The binder covered a largely helical surface of a bacterial DUF1844 domain-containing protein, where aromatic and aliphatic side chains lay between proline-containing loops and a rim of polar residues. All structures and effects on binding described here were computed, and none was measured.

Target sequence: MDTPETEAAPLPEINFASFIFSLSTTAMYHFGDFPDPVTKESQRNLPAAKQTIDILSILKTKTEGNLDEQEKQMLDGILYELRMRFIKEMTNP

Starting sequence of the 72-residue minibinder: QELSEDAQKFLGSFSRLLGVVGHFSPELIRQLAAQSVYNIRVAYPDDPELARELAAIIREEAEKAIERRERQ

A model of the two together, with the target as the first chain:
């Protein structure tokens, strides 16, 4: 029988889509879209946002030929959106 | 609707990312929403009102995305 800790909040299923979606939300955090859970202040960290985007780019290269159509379109769409956002942030420091 | 400034920023960004996957299966959309709710609750343990507000946004936006998907 599962313990209350594992039943109290269902653990999210981890697959490729949820993994790259979580990386995209990490980039959102570095763009300043979330308040810091401790300080409650939003903080832009464009170098960290760039690093997160670069991680996604590495994943695209390493997974080439191994993604189904939905996964591929999701990864490509996320990369496009985050790269466009990064360019926007670079021109409005 | 009276969203906090933090919730308004989150809504805009989350809606944009969900738009990337909005035409995908309802199962995937529900999975991403559940992951997001979990992450919010973990990230804001000392601010349960913010966590509830953001979770409500996530669930509402996921249902909207599912409805758009089912019309296609």
């Amino acid at each position: 029988m599962d313990t209350p800790e594992t039943e109290a909040a269902p653990l999210p299923e981890i697959n490729f889509a949820s993994f790259i979606f979580s990386l995209s939300t990490t980039a959102m955090y570095h763009f300043g879209d979330f308040p810091d859970p401790v300080t409650k202040e939003s903080q832009r960290n464009l170098p960290a946002a760039k690093q997160t985007i670069d991680i996604l780019s590495i994943l695209k290269t390493k997974t080439e030929g191994n993604l189904d159509e939905q996964e591929k379109q999701m990864l490509d769409g996320i990369l496009y959106e985050l790269r466009m956002r990064f360019i926007k942030e670079m021109t409005n420091p | 609707q009276e969203l906090s400034e933090d919730a308004q920023k989150f809504l805009g960004s989350f809606s944009r990312l969900l738009g990337v996957v909005g035409h995908f299966s309802p199962e995937l959309i529900r999975q991403l929403a559940a992951q997001s709710v979990y992450n919010i609750r973990v990230a804001y343990p000392d601010d349960p009102e913010l966590a509830r507000e953001l979770a409500a946004i996530i669930r509402e936006e996921a249902e909207k995305a599912i409805e758009r998907r089912e019309r296609q």

The binder's first helix lay across target Phe21, Met28 and Met74, while its second reached target Leu11, Pro12 and Ser18. Each design was made by mutating the parent sequence, meaning the best binder so far, and was compared with that parent.

## Design 1: Tyr38Ile

Under Tyr38Ile, the interface was predicted to become neither stronger nor weaker. From the binder's second helix, the tyrosine had rested against target Leu11 and Pro12, whereas the shorter isoleucine reached only Pro12. The ring seemed dispensable, and the parent was kept.

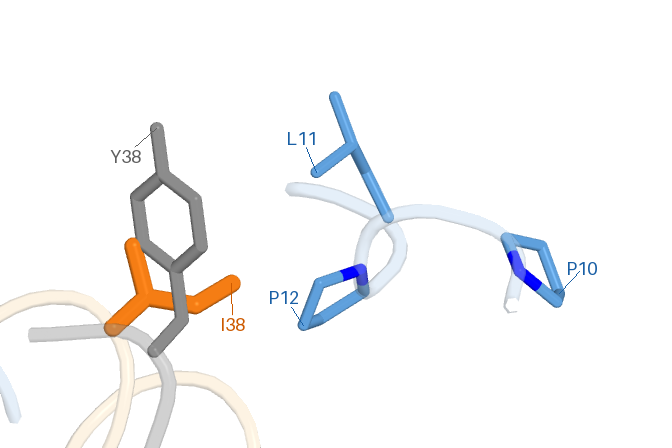
Tyr38Ile beside target Pro10, Leu11 and Pro12, with the old side chain in gray, the new one in orange and target residues in blue. Each close-up shows one of several predicted models, with close polar atoms joined by dashes; some don't hold up in repeat predictions, and the text doesn't count them.

## Design 2: Gln35Glu

Owing to Gln35Glu, the modelled complex weakened, and the mutation was dropped. The glutamine, in the second helix, had lain against target Pro12 and Ser18. The mutant could not be placed reliably, but since the two side chains are similar in shape, the new negative charge was a plausible cause.

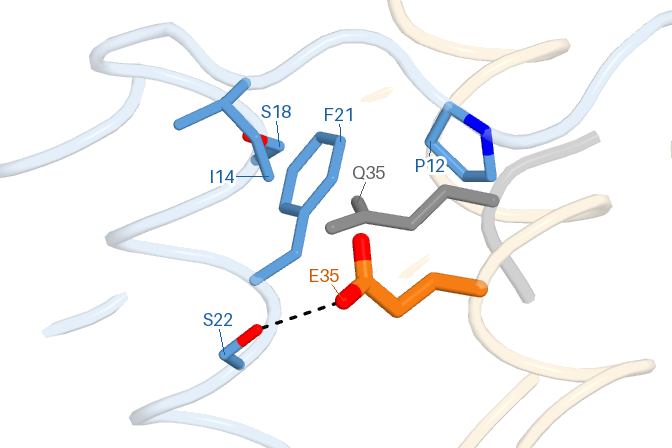
Gln35Glu with target Pro12, Ile14, Ser18, Phe21 and Ser22.

## Design 3: Tyr38Glu

Adding Tyr38Glu to the binder was expected to make binding no different. The glutamate gave up the tyrosine's contacts with target Leu11 and Pro12, while binder Leu18 gained one with target Phe21. Tolerance of both isoleucine and glutamate suggested that position 38 contributed little. The parent stayed.

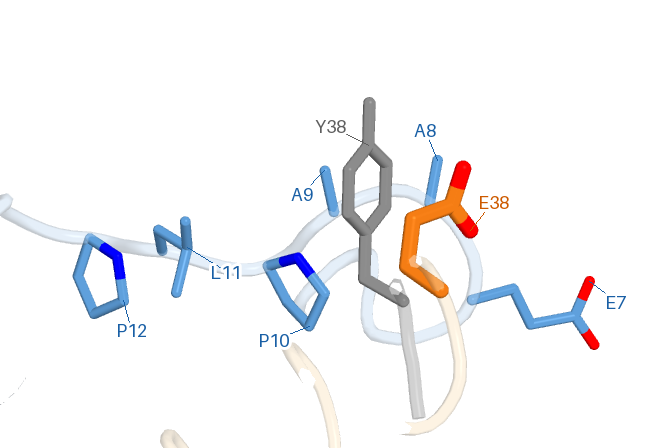
Tyr38Glu beside the target stretch from Glu7 to Pro12.

## Design 4: Ser13Arg

In this model, Ser13Arg appeared to leave the binder worse at binding the target. The serine, in the first helix, had fitted against target Met28 and Asp33 and hydrogen-bonded to the latter. Arginine might have paired with that aspartate, but no dependable pose emerged, perhaps for lack of room. It was discarded.

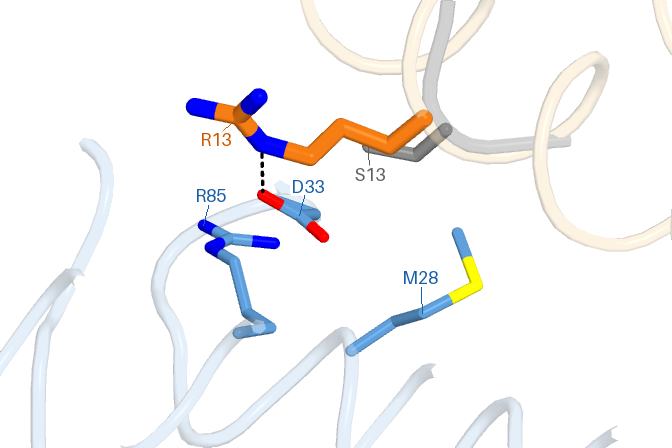
Ser13Arg with target Met28, Asp33 and Arg85.

## Design 5: Arg16Lys

Relative to the parent sequence, Arg16Lys seemed to favor complex formation in the prediction. The arginine's salt bridge from the first helix to target Glu81 disappeared, and lysine found no lasting partner. Elsewhere, binder Val20 met target Ile78, binder Val21 met target Phe21, and the backbone of binder His23 hydrogen-bonded to target Gln70, although binder Leu28 and Gln31 lost contacts. A small reseating of the helix may have outweighed the salt bridge. This design became the parent.

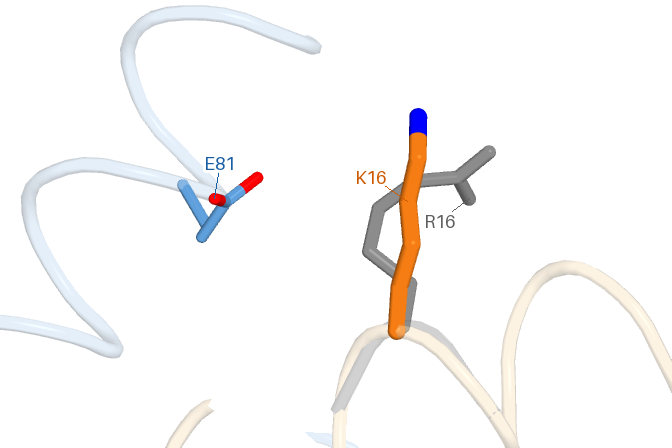
Arg16Lys with target Glu81.

## Design 6: Phe14Met, Leu17Ile, Val21Ile and Tyr38Phe

Introducing Phe14Met, Leu17Ile, Val21Ile and Tyr38Phe lowered predicted binding. Binder Phe14, Leu17 and Val21 had all converged on target Phe21, with Leu17 also covering target Ser24 and Met28, while Tyr38 only grazed target Pro12. The mutant's placement was uncertain. Preserving hydrophobicity was apparently not enough, though no single mutation could be blamed, and none was kept.

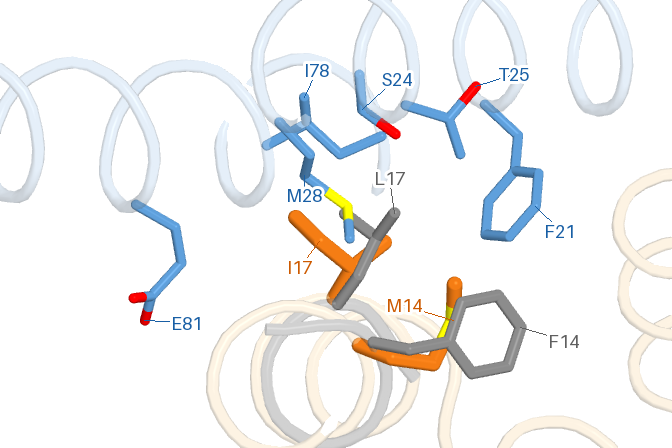
Leu17Ile and Phe14Met with target Phe21, Ser24, Thr25, Met28, Ile78 and Glu81.

## Design 7: Asn39Glu

Under Asn39Glu, the computed interface held about the same strength. In the second helix, the asparagine had only brushed target Ser22, and the longer glutamate hydrogen-bonded to it. Binder Gln35 also gained a bond to the backbone of target Ser18, but binder Val21, His23 and Phe24 lost contacts, possibly cancelling the benefit. The parent was unchanged.

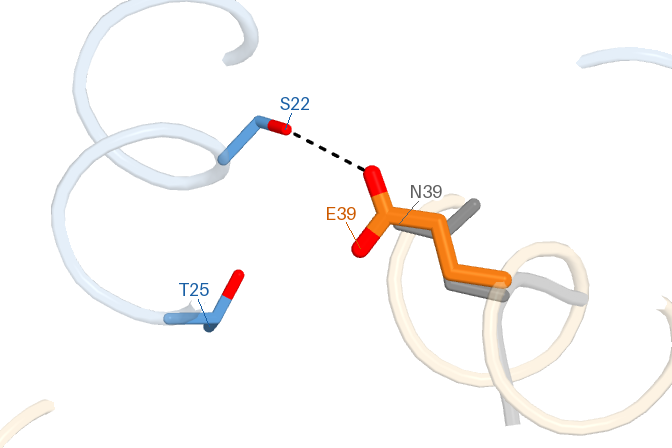
Asn39Glu with target Ser22 and Thr25.

## Design 8: Phe24Met, Arg30Glu and Ala43Phe

Owing to Phe24Met, Arg30Glu and Ala43Phe together, the predicted complex strengthened. At the end of the second helix, Ala43 had scarcely reached target Pro37, whereas phenylalanine nestled among target Tyr29, Phe34 and Pro37. In the binder's loop, Met24 kept the old ring's contact with target Met74 but not those with Ala17 and Gln70. Position 30 had no stable contact either way. Filling the aromatic patch was the likeliest benefit, although it was not tested alone. All three mutations were carried forward.

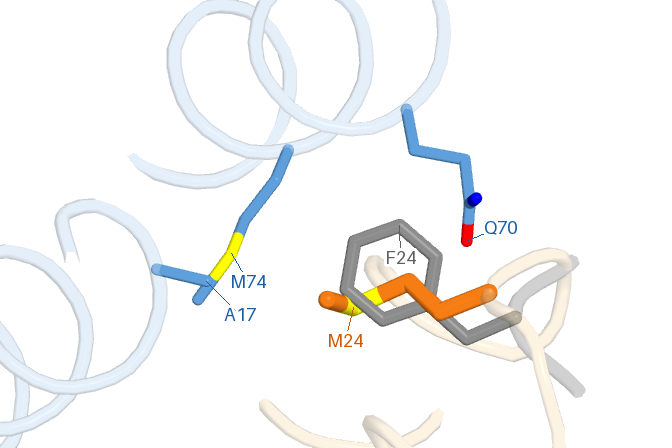
Phe24Met with target Ala17, Gln70 and Met74.

## Design 9: Phe10Arg, Ser13Phe, Phe14Leu and Gln35Asn

Adding Phe10Arg, Ser13Phe, Phe14Leu and Gln35Asn was expected to make binding much weaker. Binder Phe10 had covered target Met28 and Phe34, Ser13 had bonded to target Asp33, Phe14 had met target Phe21, and Gln35 had touched target Leu11. No trustworthy pose remained. Charge on a hydrophobic patch, crowding at position 13 or the shorter side chains could each have contributed. The set was rejected.

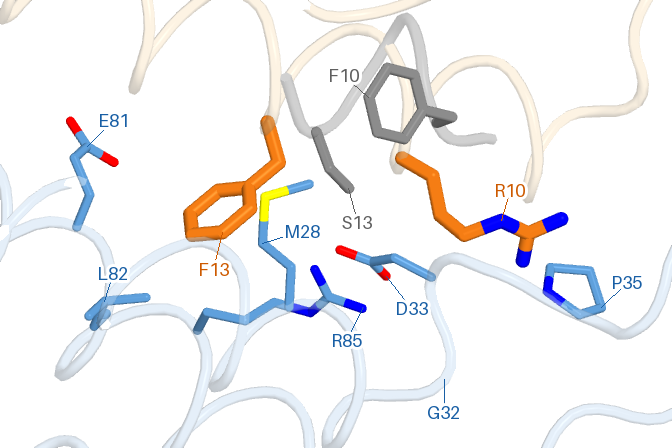
Ser13Phe and Phe10Arg with target residues including Met28, Asp33, Pro35 and Arg85.

## Design 10: Phe14Trp, Leu17Ile and Gln31Tyr

In this model, Phe14Trp, Leu17Ile and Gln31Tyr appeared to leave the binder far worse at binding, and the parent stood. Binder Phe14 and Leu17 had shared target Phe21, while Gln31 lay just within reach of target Asn15. The mutant's position was unresolved. As in design 6, positions 14 and 17 had changed together, hinting that shape mattered there without showing which was more sensitive.

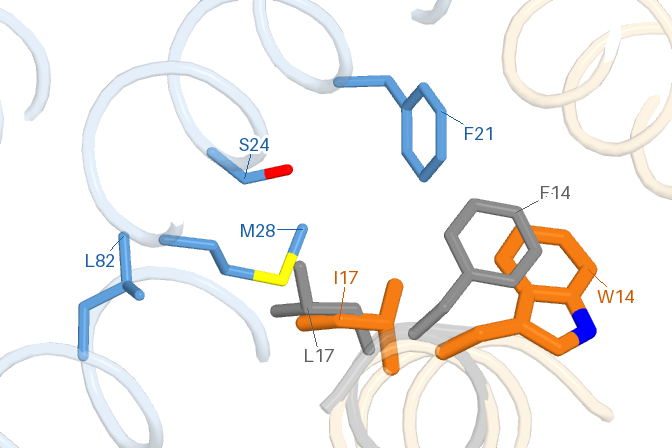
Leu17Ile and Phe14Trp with target Phe21, Ser24, Met28 and Leu82.

## Design 11: Ser25Val

Relative to the parent sequence, Ser25Val seemed to disfavor the modelled complex, and it was set aside. The loop serine had skimmed target Gln70. Valine pressed against that residue, and binder Val21 regained target Phe21, so the contacts did not explain the decline. A branched side chain may have suited the binder's turn less well.

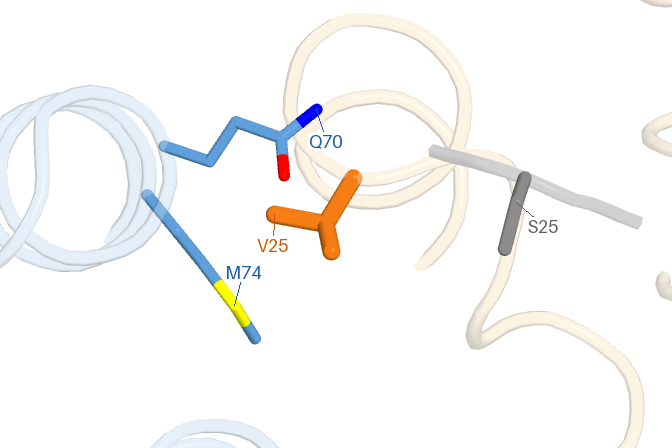
Ser25Val with target Gln70 and Met74, the old binder laid onto the new pose.

## Design 12: Ser13Gly

Introducing Ser13Gly raised predicted binding, giving a new parent. Glycine surrendered the serine's hydrogen bond to target Asp33 and made only faint contact with it and Met28, while binder Gln31 gained a bond to the backbone of target Glu13. Alongside the designs carrying arginine or phenylalanine here, this suggested that clearance mattered more than a polar partner.

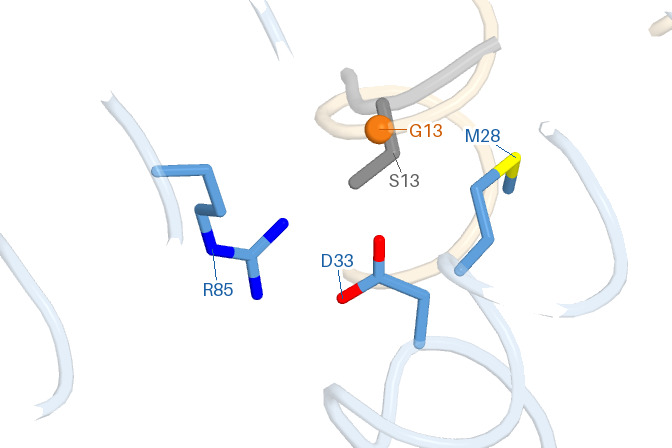
Ser13Gly with target Met28, Asp33 and Arg85.

## Design 13: Leu11Lys

Under Leu11Lys, the interface was predicted to stay much as it was. Neither side chain at this first-helix position engaged the target consistently, which probably explained the tolerance. Binder Gln31 lost its bond to target Glu13 at no evident cost. The leucine was retained.

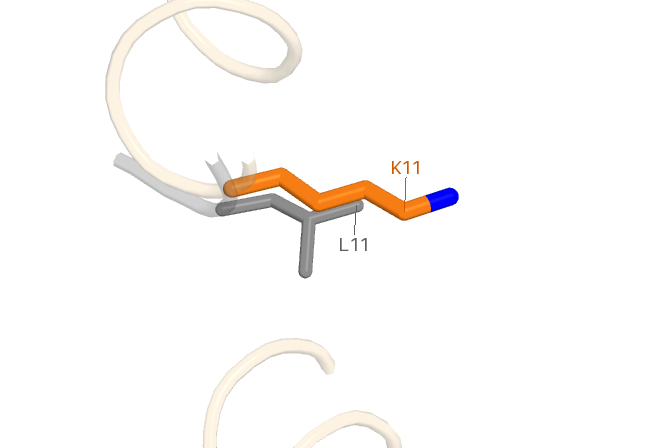
Leu11Lys, with no target residue close enough to be drawn.

## Design 14: Phe14Tyr

Owing to Phe14Tyr, the computed complex strengthened, and tyrosine entered the parent. Both rings sat against target Phe21 and Met28, and the only new contact was between binder Tyr44 and target Phe34. Tyrosine preserved the ring shape that methionine, leucine and tryptophan had altered, but its hydroxyl had no identified partner to account for the gain.

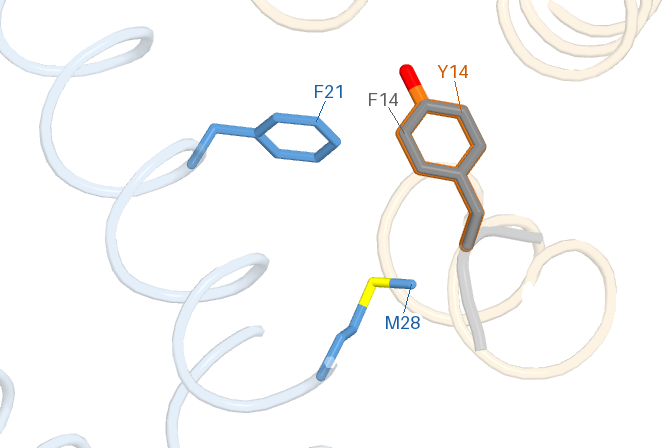
Phe14Tyr with target Phe21 and Met28.

## Design 15: Asn39Glu, Leu54Phe and Arg59Glu

Adding Asn39Glu, Leu54Phe and Arg59Glu was expected to make binding tighter. In the third helix, Leu54 had hardly reached target Phe34, but phenylalanine lay against both Phe34 and Pro35 as binder Leu50 lost touch with that proline. Glu39 kept a hydrogen bond to target Ser22 that the asparagine had by now formed, and position 59 stayed clear of the target. Binder Gln35 also gained bonds to target Ser18. Since Asn39Glu had been neutral in an earlier parent, the new ring was a plausible but unproven source of the gain. All three were adopted.

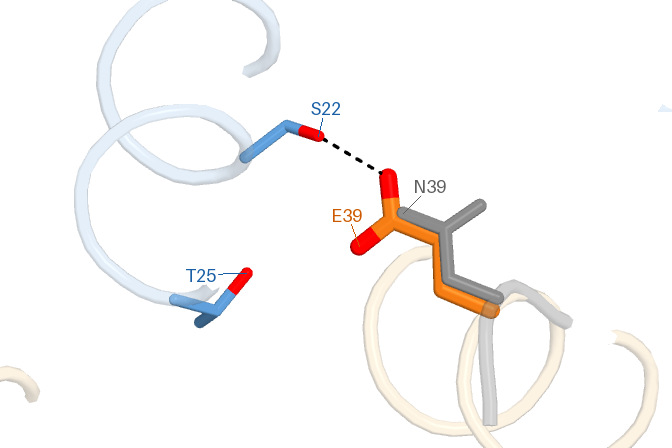
Asn39Glu with target Ser22 and Thr25.

## Design 16: Ser36Arg

In this model, Ser36Arg appeared to leave the binder much worse at binding. The small serine in the second helix had only approached target Phe21. Arginine lay against Phe21 and Thr25 and hydrogen-bonded to the backbone of the former and to the latter, but binder Leu17 lost contact with both. Wedging a charge into the hydrophobic center probably cost more than the bonds returned. The serine stayed.

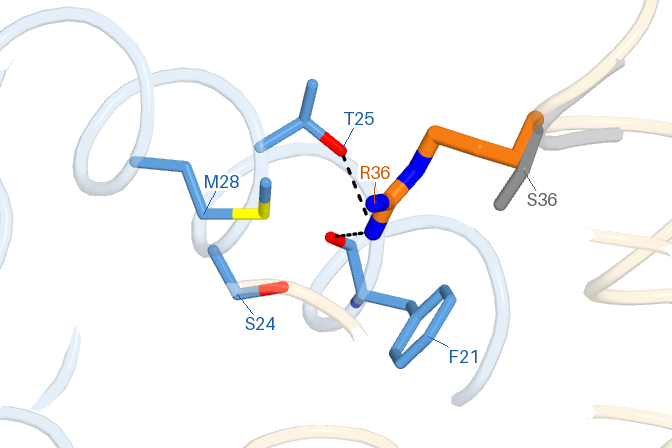
Ser36Arg with target Phe21, Ser24, Thr25 and Met28.

## Design 17: His23Asp

Relative to the parent sequence, His23Asp seemed to leave predicted complex formation unaffected. Neither residue at this loop position held a persistent contact, so the added charge presumably faced solvent. It was not carried forward.

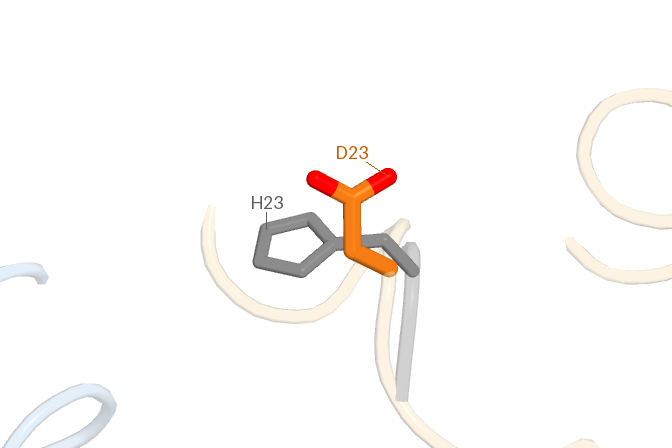
His23Asp, with no target residue near enough to be shown.

## Design 18: Tyr14Phe, Lys16Arg, Gly22Ala and Gln35Tyr

Introducing Tyr14Phe, Lys16Arg, Gly22Ala and Gln35Tyr raised modelled binding. Tyr35 traded the glutamine's hydrogen bonds to target Ser18 for broad contact with Pro12, Ile14 and Ser18. Binder Phe14 still covered target Phe21 and Met28. Lys16 had lain against target Glu81, close to the like charge of target Lys88, while Arg16 only grazed Glu81. Position 22 made no regular contact, though alanine generally stabilizes a helix better than glycine. Binder Leu17 and Leu32 also gained target Leu82 and Ala17, respectively. The new ring offered the clearest explanation, but credit belonged to the set, which became the parent.

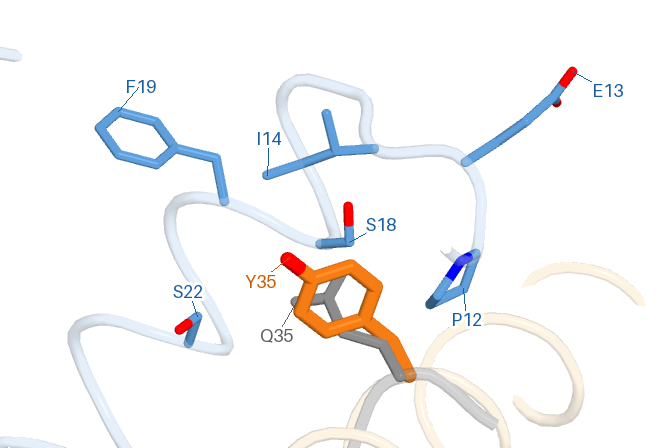
Gln35Tyr with target Pro12, Glu13, Ile14, Ser18, Phe19 and Ser22.

## Design 19: Met24Lys, Tyr35Gln, Phe43Leu and Ala56Gly

Under Met24Lys, Tyr35Gln, Phe43Leu and Ala56Gly, the predicted interface became far weaker. Lys24 exchanged the methionine's packing against target Gln70, Gln73 and Met74 for a hydrogen bond to Gln73. Gln35 recovered its bonds to target Ser18 but lost Ile14, and Leu43 fell short of target Tyr29. Gly56 had no target partner but may have loosened the third helix. The new polar bonds apparently could not replace the lost packing, and the set was rejected.

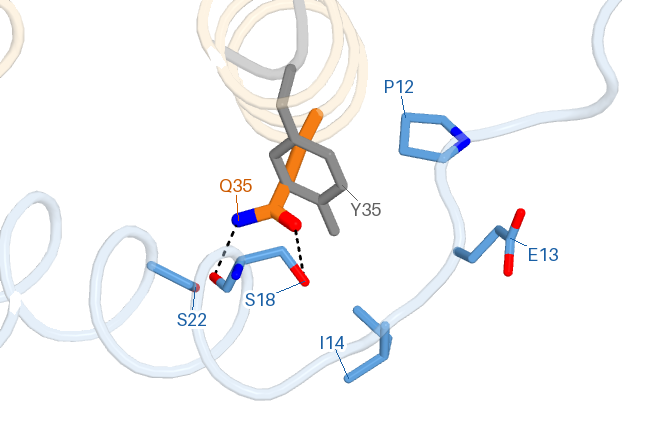
Tyr35Gln with target Pro12, Glu13, Ile14, Ser18 and Ser22.

## What the predictions favored

Design 18 was the best overall, with a confidently modelled interface and far better predicted binding than the start.

Final sequence: QELSEDAQKFLGGFSRLLGVVAHMSPELIEQLAAYSVYEIRVFYPDDPELAREFAAIIEEEAEKAIERRERQ

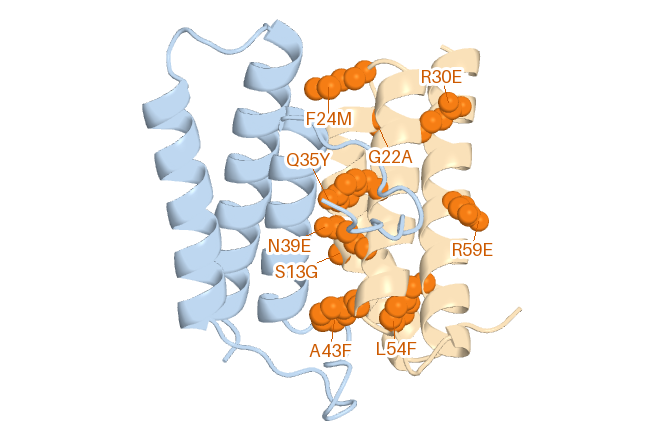
The whole final complex, with the target in pale blue, the binder in pale orange and side chains that differ from the start as orange spheres.

The predictions favored a hydrophobic center in which binder Phe10, Phe14, Leu17, Val20, Val21, Met24 and Leu32 covered the surface around target Phe21, Met28 and Met74. Position 14 did well with phenylalanine or tyrosine, and position 17 with its original leucine. Aromatic rings extended this surface on both sides: binder Phe43, Tyr44 and Phe54 around target Tyr29, Phe34, Pro35 and Pro37, and binder Tyr35 against target Pro12 and Ile14. The rings at 35, 43 and 54 each arrived with other mutations, so their individual worth remained inferred.

Positions 13 and 36 favored small residues, glycine and serine respectively. Polar links remained at the rim, from binder Gln31, Glu39 and Asp47 to target Asn15, Ser22 and Lys40, while binder positions 11, 23 and 38 tolerated charge. The predictions argued against arginine at 13 or 36, glutamate at 35 and valine at 25, and more broadly against giving up close hydrophobic packing for extra hydrogen bonds.